Changing a nanobody against a putative antidote protein

The target was a putative addiction module antidote protein from unclassified Betaproteobacteria.

Target sequence: MKRERKAVPAAVPHEDWLLEQLTDAEFAAEYLNAALVEGDQAAFMLALRDVARARGGMTAVARRTGMNRVALTRALSESGNPELRSLTKILDASGVRLQFVAQCARRGGGRAAKTSARRGA

Starting nanobody, numbered sequentially: QVQLVESGGGLVQAGGSLRLSCAASGFESDNYPNAWYRQAPGKEREWVAAIFGDSSLTRYADSVKGRFTISRDNAKNTVYLQMNSLKPEDTAVYYCNVLILQKHVLRYSYWGQGTQVTVSA

The two are predicted to dock like this:
């Protein structure tokens, strides 16, 4: 797997581009949603750290949430597992919030429950 | 093995159009940011456009906004860059890029080989 080390060869060029994009809240929300689709909590927590860095950095997010800065850094690590309350505060301070959309399941118990293209975009 | 193959470059007169393709293999590209970059002779590589998710969230550099359109065909696992109203200053090698989120390595940045676009006056 060593070949993949080169996938992020210049921490500056690609990270700078990513952080610039993440200043846009809509892009940030899609980035976080993509990390959730992976089903990997570590990837999601690190993606949220990227968003926090783009939205003023860890110090600014800690100030806006009223959280201890060390606790915030730990929560946004690959092993972080913040409580929902803490996660919601961090997301709000980063300019995004949780929203649930109905799955348009073809099957499962939800076939009747999902009707609603009527929500629109 | 992740691969990106660009095609569709060529010589075109100013005011003309080209469509670049970036065929992806070894991953499903619709859940990751895909971007186009370009590098003119003697210049640094610069970002041109990006597409994220299946929602068609798109971003463009100011220099190409309104003239270029990025899109994706998920059935073909291919990202496109439609370039209209081409100008001589659009002359460059165009590179496709993807940022892949994986649990072993959070972010891989993969590049294609590039395709030359030349716009004559």
């Amino acid at each position: 797997m060593k070949r993949e080390r080169k996938a992020v060869p210049a921490a500056v060029p690609h990270e700078d581009w990513l952080l610039e994009q993440l200043t846009d809240a809509e892009f940030a929300a899609e980035y976080l949603n993509a990390a959730l689709v992976e089903g990997d909590q570590a990837a999601f927590m690190l993606a949220l750290r990227d968003v926090a860095r783009a939205r003023g950095g860890m110090t600014a997010v800690a100030r806006r949430t009223g959280m201890n800065r060390v606790a915030l850094t730990r929560a946004l690590s690959e092993s972080g597992n913040p409580e929902l309350r803490s996660l919601t505060k961090i997301l709000d301070a980063s300019g995004v919030r949780l929203q649930f959309v109905a799955q348009c399941a073809r099957r499962g118990g939800g076939r009747a429950a999902k009707t609603s293209a009527r929500r629109g975009a | 093995q992740v691969q990106l193959v660009e095609s569709g470059g060529g010589l075109v007169q100013a005011g003309g159009s080209l469509r670049l393709s970036c065929a992806a293999s070894g991953f499903e590209s619709d859940n990751y940011p895909n971007a186009w970059y370009r590098q003119a002779p003697g210049k640094e590589r610069e970002w041109v456009a990006a597409i994220f998710g299946d929602s068609s969230l798109t971003r463009y550099a100011d220099s190409v906004k309104g003239r270029f359109t990025i899109s994706r065909d998920n059935a073909k696992n291919t990202v496109y860059l439609q370039m209209n109203s081409l100008k001589p200053e659009d002359t460059a090698v165009y590179y496709c890029n993807v940022l892949i989120l994986q649990k072993h390595v959070l972010r891989y940045s993969y590049w294609g080989q590039g395709t030359q676009v030349t716009v004559s006056a």

All structures and binding outcomes here were computed, and none was measured.

Mutant 1 carried A50P in CDR2 and Y108N in CDR3. The starting nanobody, our first incumbent, had no reliable pose, so neither old residue had contacts we could assign. Predicted binding was essentially unchanged. The mutant could not be placed reliably either.

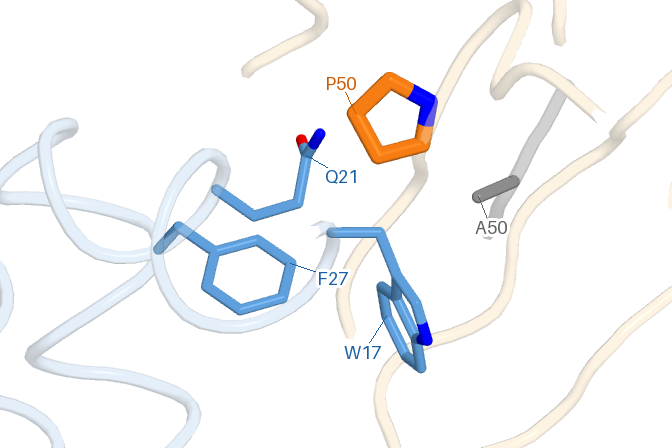
A50P near target Trp17, Gln21 and Phe27, with the old side chain gray, the new one orange and target residues blue. Only one of the repeated predictions is pictured each time, with dashes for its possible hydrogen bonds; the discussion ignores those that don't recur across predictions.

Mutant 2 paired F52W in CDR2 with S109G in CDR3, again at positions without known partners. Predicted affinity fell. The pose remained uncertain, so no contact could explain the loss.

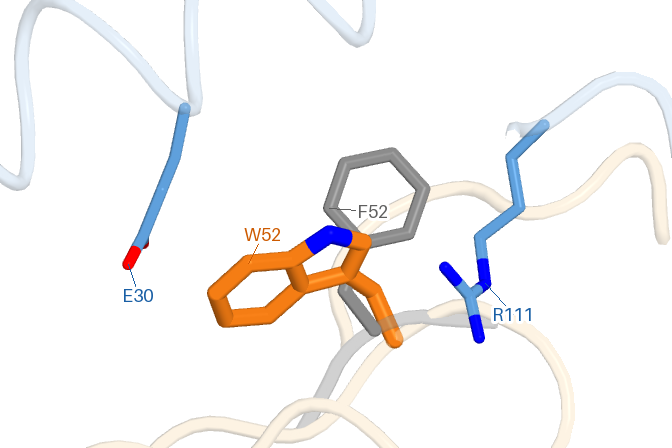
F52W near target Glu30 and Arg111, with the old binder laid onto the new pose.

Mutant 3 combined Y32K and P33A in CDR1 with F52D, replacing three rings whose contacts were unknown. These changes were expected to reduce affinity. With no trustworthy pose, the cause stayed open.

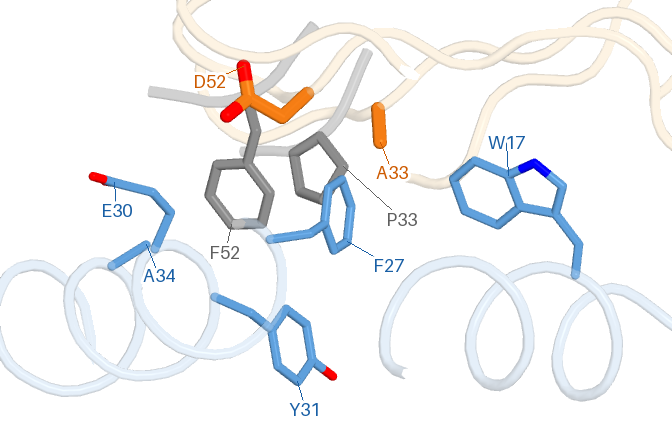
F52D and P33A near target Trp17, Phe27, Glu30 and Tyr31.

Mutant 4 introduced P33K and, in CDR3, L106V, where the old residues likewise had no assignable contacts. Predicted binding was reduced, and again there was no dependable structure to interpret.

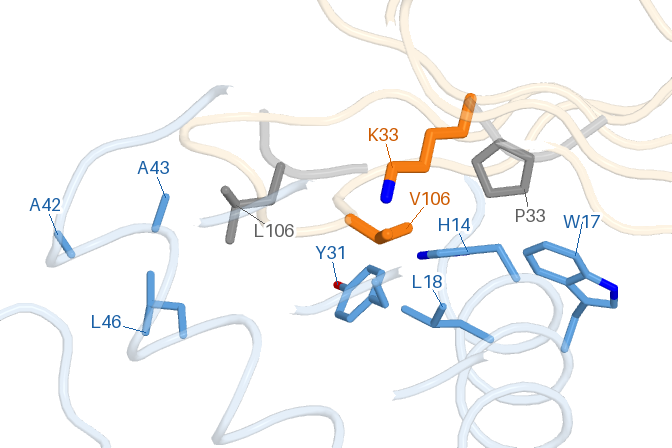
L106V and P33K near target His14, Trp17, Tyr31 and Leu46.

Mutant 5 replaced two tyrosines of uncertain placement through Y32N and, in CDR3, Y110N. Predicted affinity held about level. The pose was still unresolved, and the starting design remained the incumbent.

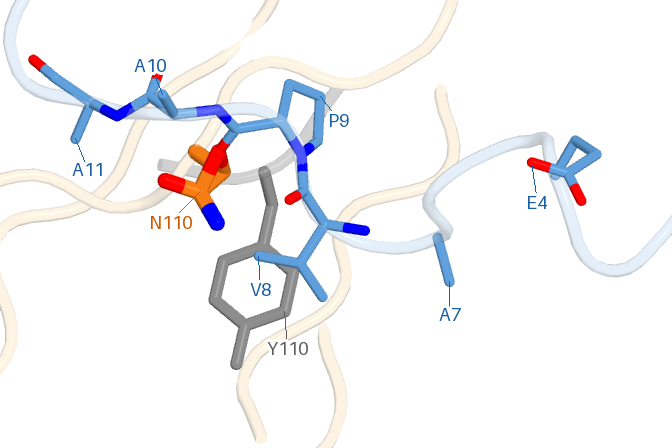
Y110N near target Ala7, Val8 and Pro9.

Mutant 6 brought together N31F in CDR1, F52I in CDR2 and H104S in CDR3, none of which had an established partner. Predicted binding was improved, and this became the incumbent. A credible pose appeared, with binder Phe31 against target Val37 and Glu38, and binder Ile52 against target Phe27, Glu30 and Tyr31. Binder Ser104 made no lasting contact. The two hydrophobic side chains probably supplied anchors, although no change was tested alone.

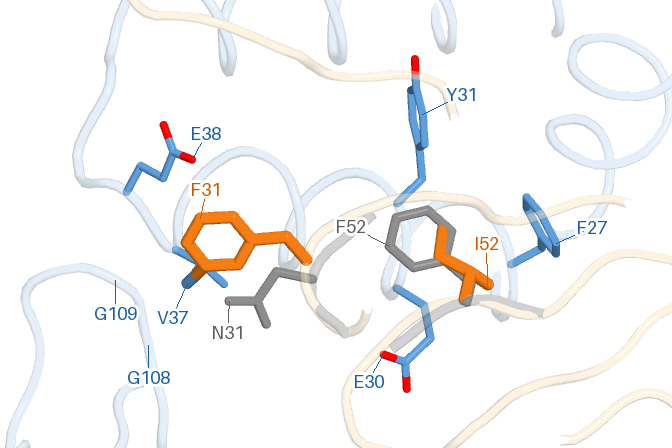
F52I and N31F near target Phe27, Tyr31, Val37 and Glu38, with the old binder laid onto the new pose.

Mutant 7 added L57I in CDR2 and S104G. Binder Leu57 had rested on target Glu26, Phe27 and Glu30, while Ser104 had no regular partner. Predicted binding was about the same. Ile57 kept all three neighbors, and Gly104 grazed target Glu78. As the pose shifted, binder Arg59 gained a hydrogen bond to target Gln21 and binder Ser55 lost one to target Glu30, perhaps an even trade.

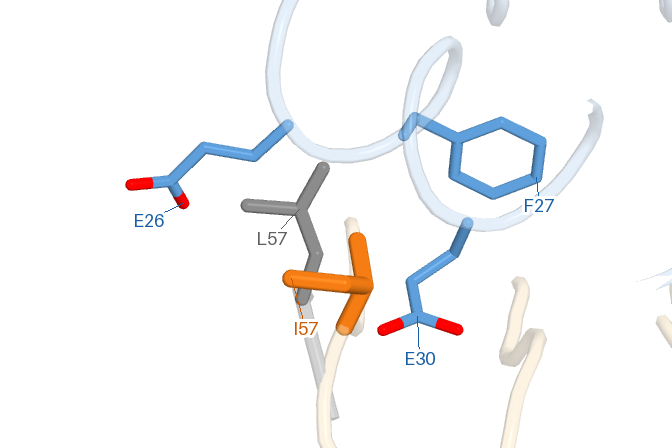
L57I beside target Glu26, Phe27 and Glu30.

Mutant 8 carried D54N in CDR2 and K103S in CDR3. Binder Asp54 had brushed target Glu30 and Arg107, while binder Lys103 lay against target Asp40 and hydrogen-bonded to it through the backbone. Predicted affinity rose, and both changes were kept. Ser103 preserved that bond, Asn54 still brushed Glu30, and a shift brought binder Tyr32 onto target Ala34. Removing a negative charge near a glutamate may have helped, but the two contributions could not be separated.

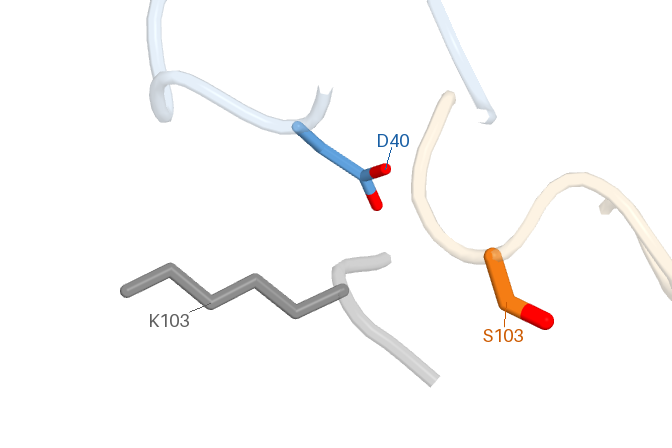
K103S beside target Asp40, with the old binder laid onto the new pose.

Mutant 9 combined G53D in CDR2 with Y110K. Binder Gly53 had lightly touched target Glu30, and binder Tyr110 had just reached target Arg5. Predicted binding was greatly reduced, and the pose became unreliable. Each change would have put a charge near one of the same sign, so repulsion was a plausible cause.

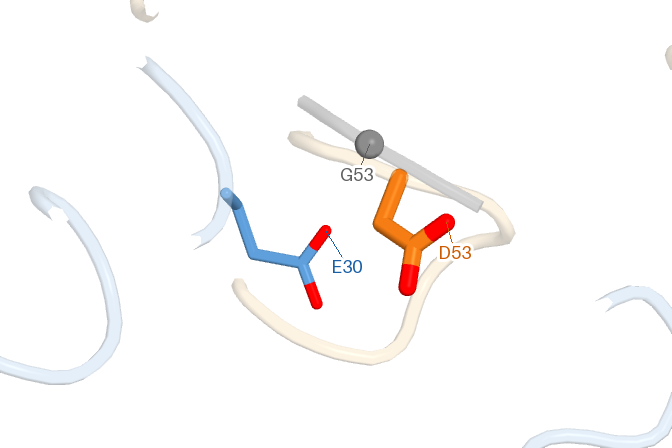
G53D near target Glu30, with the mutant laid onto the earlier design's pose.

Mutant 10 made the changes P33I and L57A. Binder Pro33 had leaned on target Tyr31, and binder Leu57 on target Glu26, Phe27 and Glu30. This pair was expected to enhance affinity greatly, and the mutant became the incumbent. Ile33 reached target Trp17 as well as Tyr31, while Ala57 retained Phe27 and Glu30. The pose shifted, and binder Phe31 left target Val37 for Tyr31, Ala35 and Ala47. Better hydrophobic packing apparently outweighed the loss of binder Tyr32's contact with target Ala34 and binder Tyr37's hydrogen bond to target Trp17.

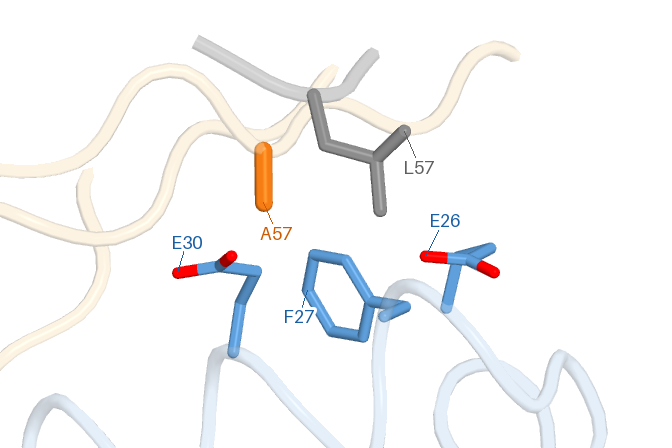
L57A beside target Glu26, Phe27 and Glu30.

Mutant 11 joined the reversion I33P to Y110I. Binder Ile33 had packed against target Trp17 and Tyr31, and binder Tyr110 against target Ala7. Predicted affinity fell sharply. Pro33 touched both aromatic residues, but Ile110 found no stable partner, and binder Phe31 slid back to target Val37, giving up Tyr31, Ala35 and Ala47. That reversal suggested that Ile33 helped seat Phe31, though the loss of Tyr110 may also have mattered.

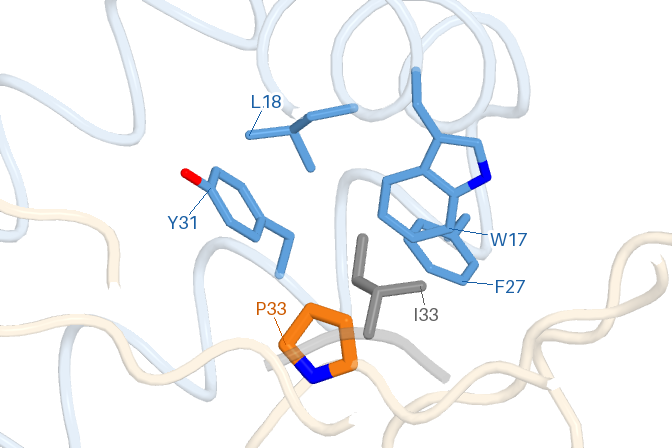
I33P among target Trp17, Leu18, Phe27 and Tyr31.

Mutant 12 carried I52F with two CDR3 changes, L101Y and Y110R. Binder Ile52 had contacted target Phe27, Glu30 and Tyr31; binder Leu101 also met that tyrosine, and binder Tyr110 met target Ala7. A large reduction in predicted binding followed. Phe52 added target Ala34 to its neighbors, but Tyr101 and Arg110 held no steady contacts. Binder Trp47 came off target Gln21, and binder Ala57 off target Phe27. The bulkier rings may have pushed the surfaces out of register.

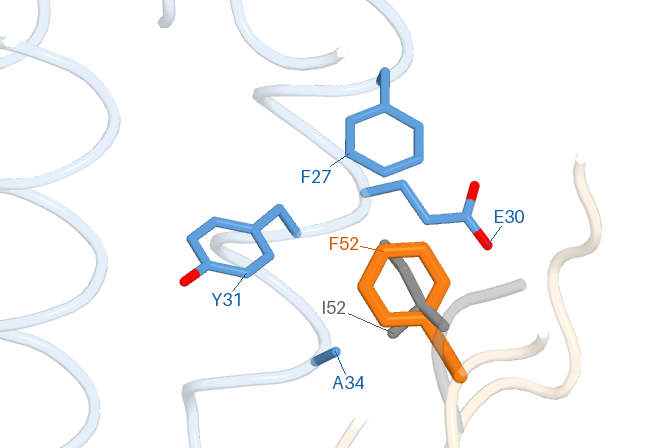
I52F among target Phe27, Glu30, Tyr31 and Ala34.

Mutant 13 combined S29E in CDR1 with F31L and L101R. Binder Ser29 had skimmed target Glu38, binder Phe31 had covered target Tyr31, Ala34, Ala35, Glu38 and Ala47, and binder Leu101 had adjoined target Tyr31. Predicted affinity dropped steeply. Glu29 made no sustained contact, Leu31 missed Glu38 and Ala47, and binder Ser55 lost its hydrogen bond to target Glu30. Arg101 packed against target Leu46 and formed a salt bridge with Asp50, but sat near the target's positive Arg49. The bridge seemingly could not repay the lost packing.

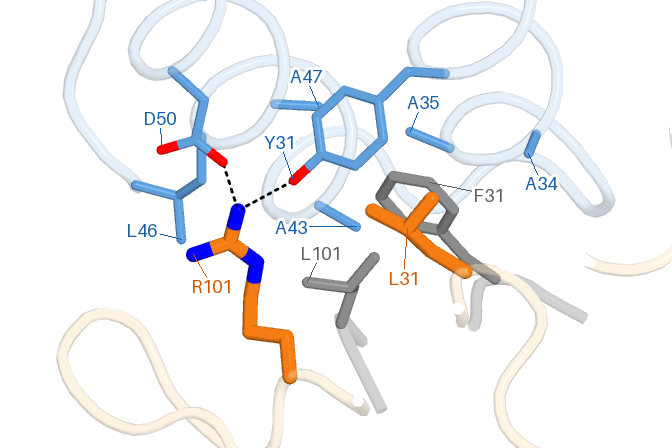
F31L and L101R near target Tyr31, Ala35, Leu46 and Asp50.

Mutant 14 introduced I52D, S55E and L101V. Binder Ile52 had sat on target Phe27, Glu30 and Tyr31, binder Ser55 had hydrogen-bonded to that glutamate, and binder Leu101 had touched that tyrosine. The changes were expected to reduce affinity severely. No reliable pose survived. Two new carboxylates near Glu30, one replacing a hydrophobic anchor, offered a likely explanation.

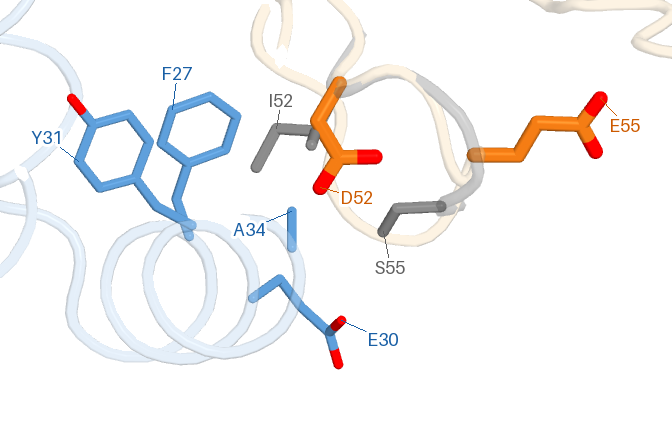
I52D and S55E near target Phe27, Glu30 and Tyr31, with the mutant laid onto the earlier design's pose.

Mutant 15 paired S29V with Q102H in CDR3. Binder Ser29 had only grazed target Glu38, and Gln102 had no consistent partner. Predicted binding was much reduced. Val29 made no steady contact, His102 brushed target Glu38, Asp40 and Ala43, and binder Ser103 regained a backbone hydrogen bond to Asp40. However, binder Phe31 moved from target Tyr31, Ala34 and Ala35 to Val37. These peripheral changes probably did their harm by displacing that anchor.

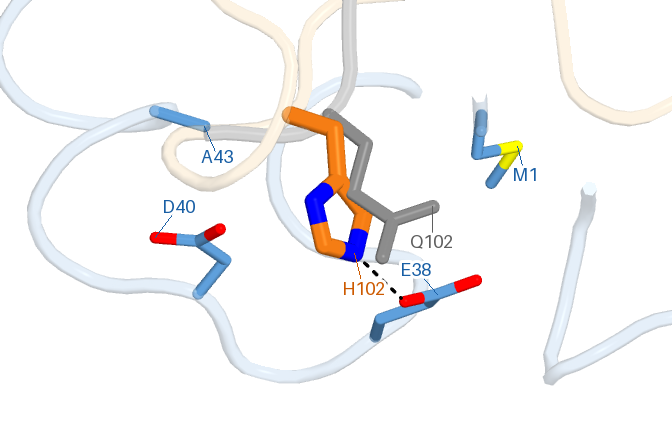
Q102H near target Glu38, Asp40 and Ala43.

Mutant 16 contained I33V, Q102R and S103Y. Binder Ile33 had spanned target Trp17 and Tyr31, Gln102 had been unengaged, and Ser103 had lightly met target Leu46 and Glu78. Predicted affinity fell a long way. Arg102 formed salt bridges with target Glu38 and Asp40, and Tyr103 grazed Glu78. But the shorter Val33 lost Tyr31, and binder Leu99 left target His14 as the pose moved. Once more, new charge pairs appeared to be poor compensation for packing.

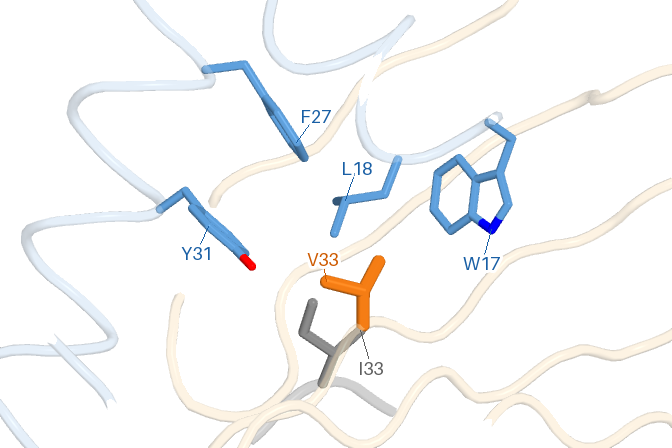
I33V among target Trp17, Leu18, Phe27 and Tyr31.

Mutant 17 made two CDR1 changes, D30G and Y32F. Binder Asp30 had formed a backbone hydrogen bond to target Glu38 despite their like charges, and Tyr32 had no lasting contact. Predicted binding was effectively unchanged, so the incumbent stayed. Gly30 only brushed Glu38, and Phe32 remained unengaged. Binder Asn54 gained contact with Glu38, and binder Ser109 a hydrogen bond to target His14. These gains and the relief of repulsion may have balanced the lost bond.

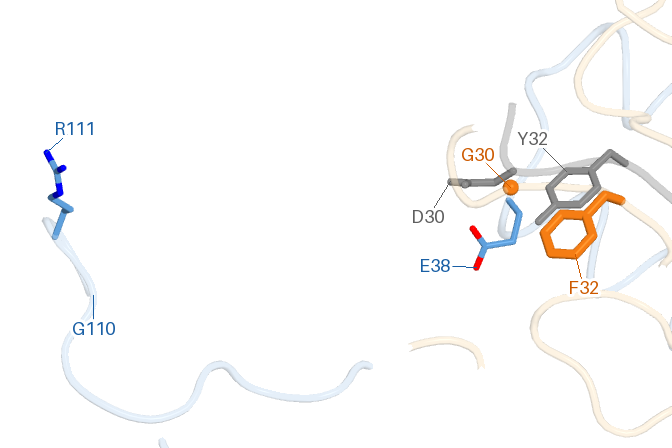
D30G and Y32F near target Glu38, Gly110 and Arg111.

Mutant 18 carried T58D and R59T in CDR2. Binder Thr58 had skimmed target Phe27, while binder Arg59 packed against target Phe27 and Asp24, formed a salt bridge with Asp24 and hydrogen-bonded to Gln21. Predicted affinity fell. Asp58 still skimmed Phe27, and Thr59 kept Gln21 and Phe27, but the salt bridge was gone, as was binder Ser55's bond to target Glu30. Losing a positive charge and adding a negative one probably suited this acidic region poorly.

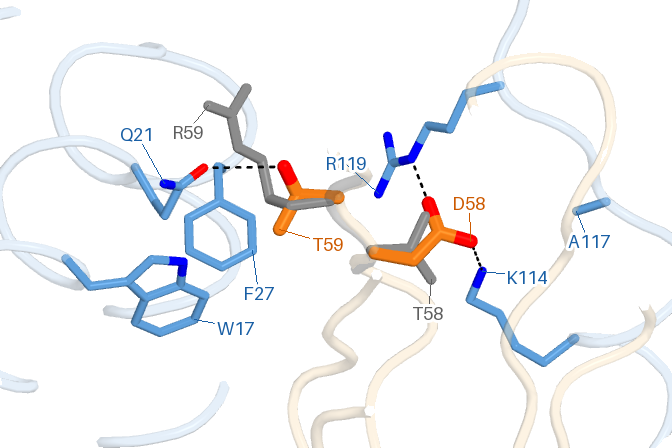
R59T and T58D near target Trp17, Gln21 and Phe27, with the old binder laid onto the new pose.

The best design overall was mutant 10, carrying N31F, P33I, F52I, D54N, L57A, K103S and H104S. Its predicted binding was greatly improved over the start, with moderate confidence in the modelled interface.

Final sequence: QVQLVESGGGLVQAGGSLRLSCAASGFESDFYINAWYRQAPGKEREWVAAIIGNSSATRYADSVKGRFTISRDNAKNTVYLQMNSLKPEDTAVYYCNVLILQSSVLRYSYWGQGTQVTVSA

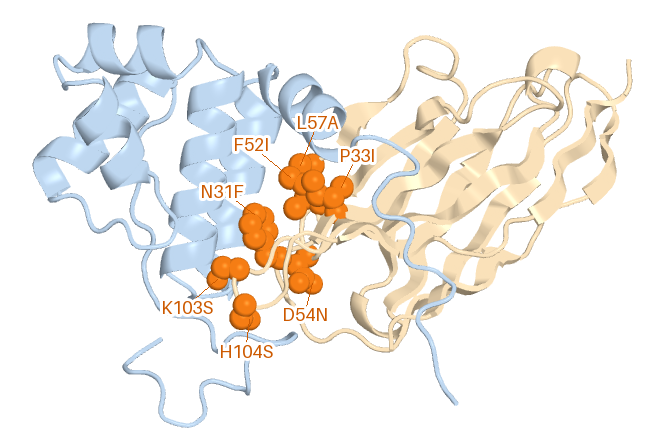
The final complex, with the target pale blue, the binder pale orange and side chains that differ from the start as orange spheres.

What the predictions favored was hydrophobic packing on the target's helices around Trp17, Phe27 and Tyr31, although changes always came in groups, so individual preferences remained inferences. The best binder had a broad aromatic ring at position 31, isoleucines at 33 and 52, a small alanine at 57 and leucine at 101. Its Trp47 and Ala50 helped cover target Trp17, its Leu99 met target His14, and its Tyr110 met target Ala7. Polar contacts supplemented this packing: binder Ser55 with target Glu30, binder Arg59 with target Gln21 and Asp24, and binder Arg107 with target Asp50.

The predictions disfavored mutants that put acidic side chains near target Glu30, placed larger rings at binder positions 52 and 101, or shrank the side chains at 31 and 33. They also argued against dislodging binder Phe31 or giving up central packing for new salt bridges.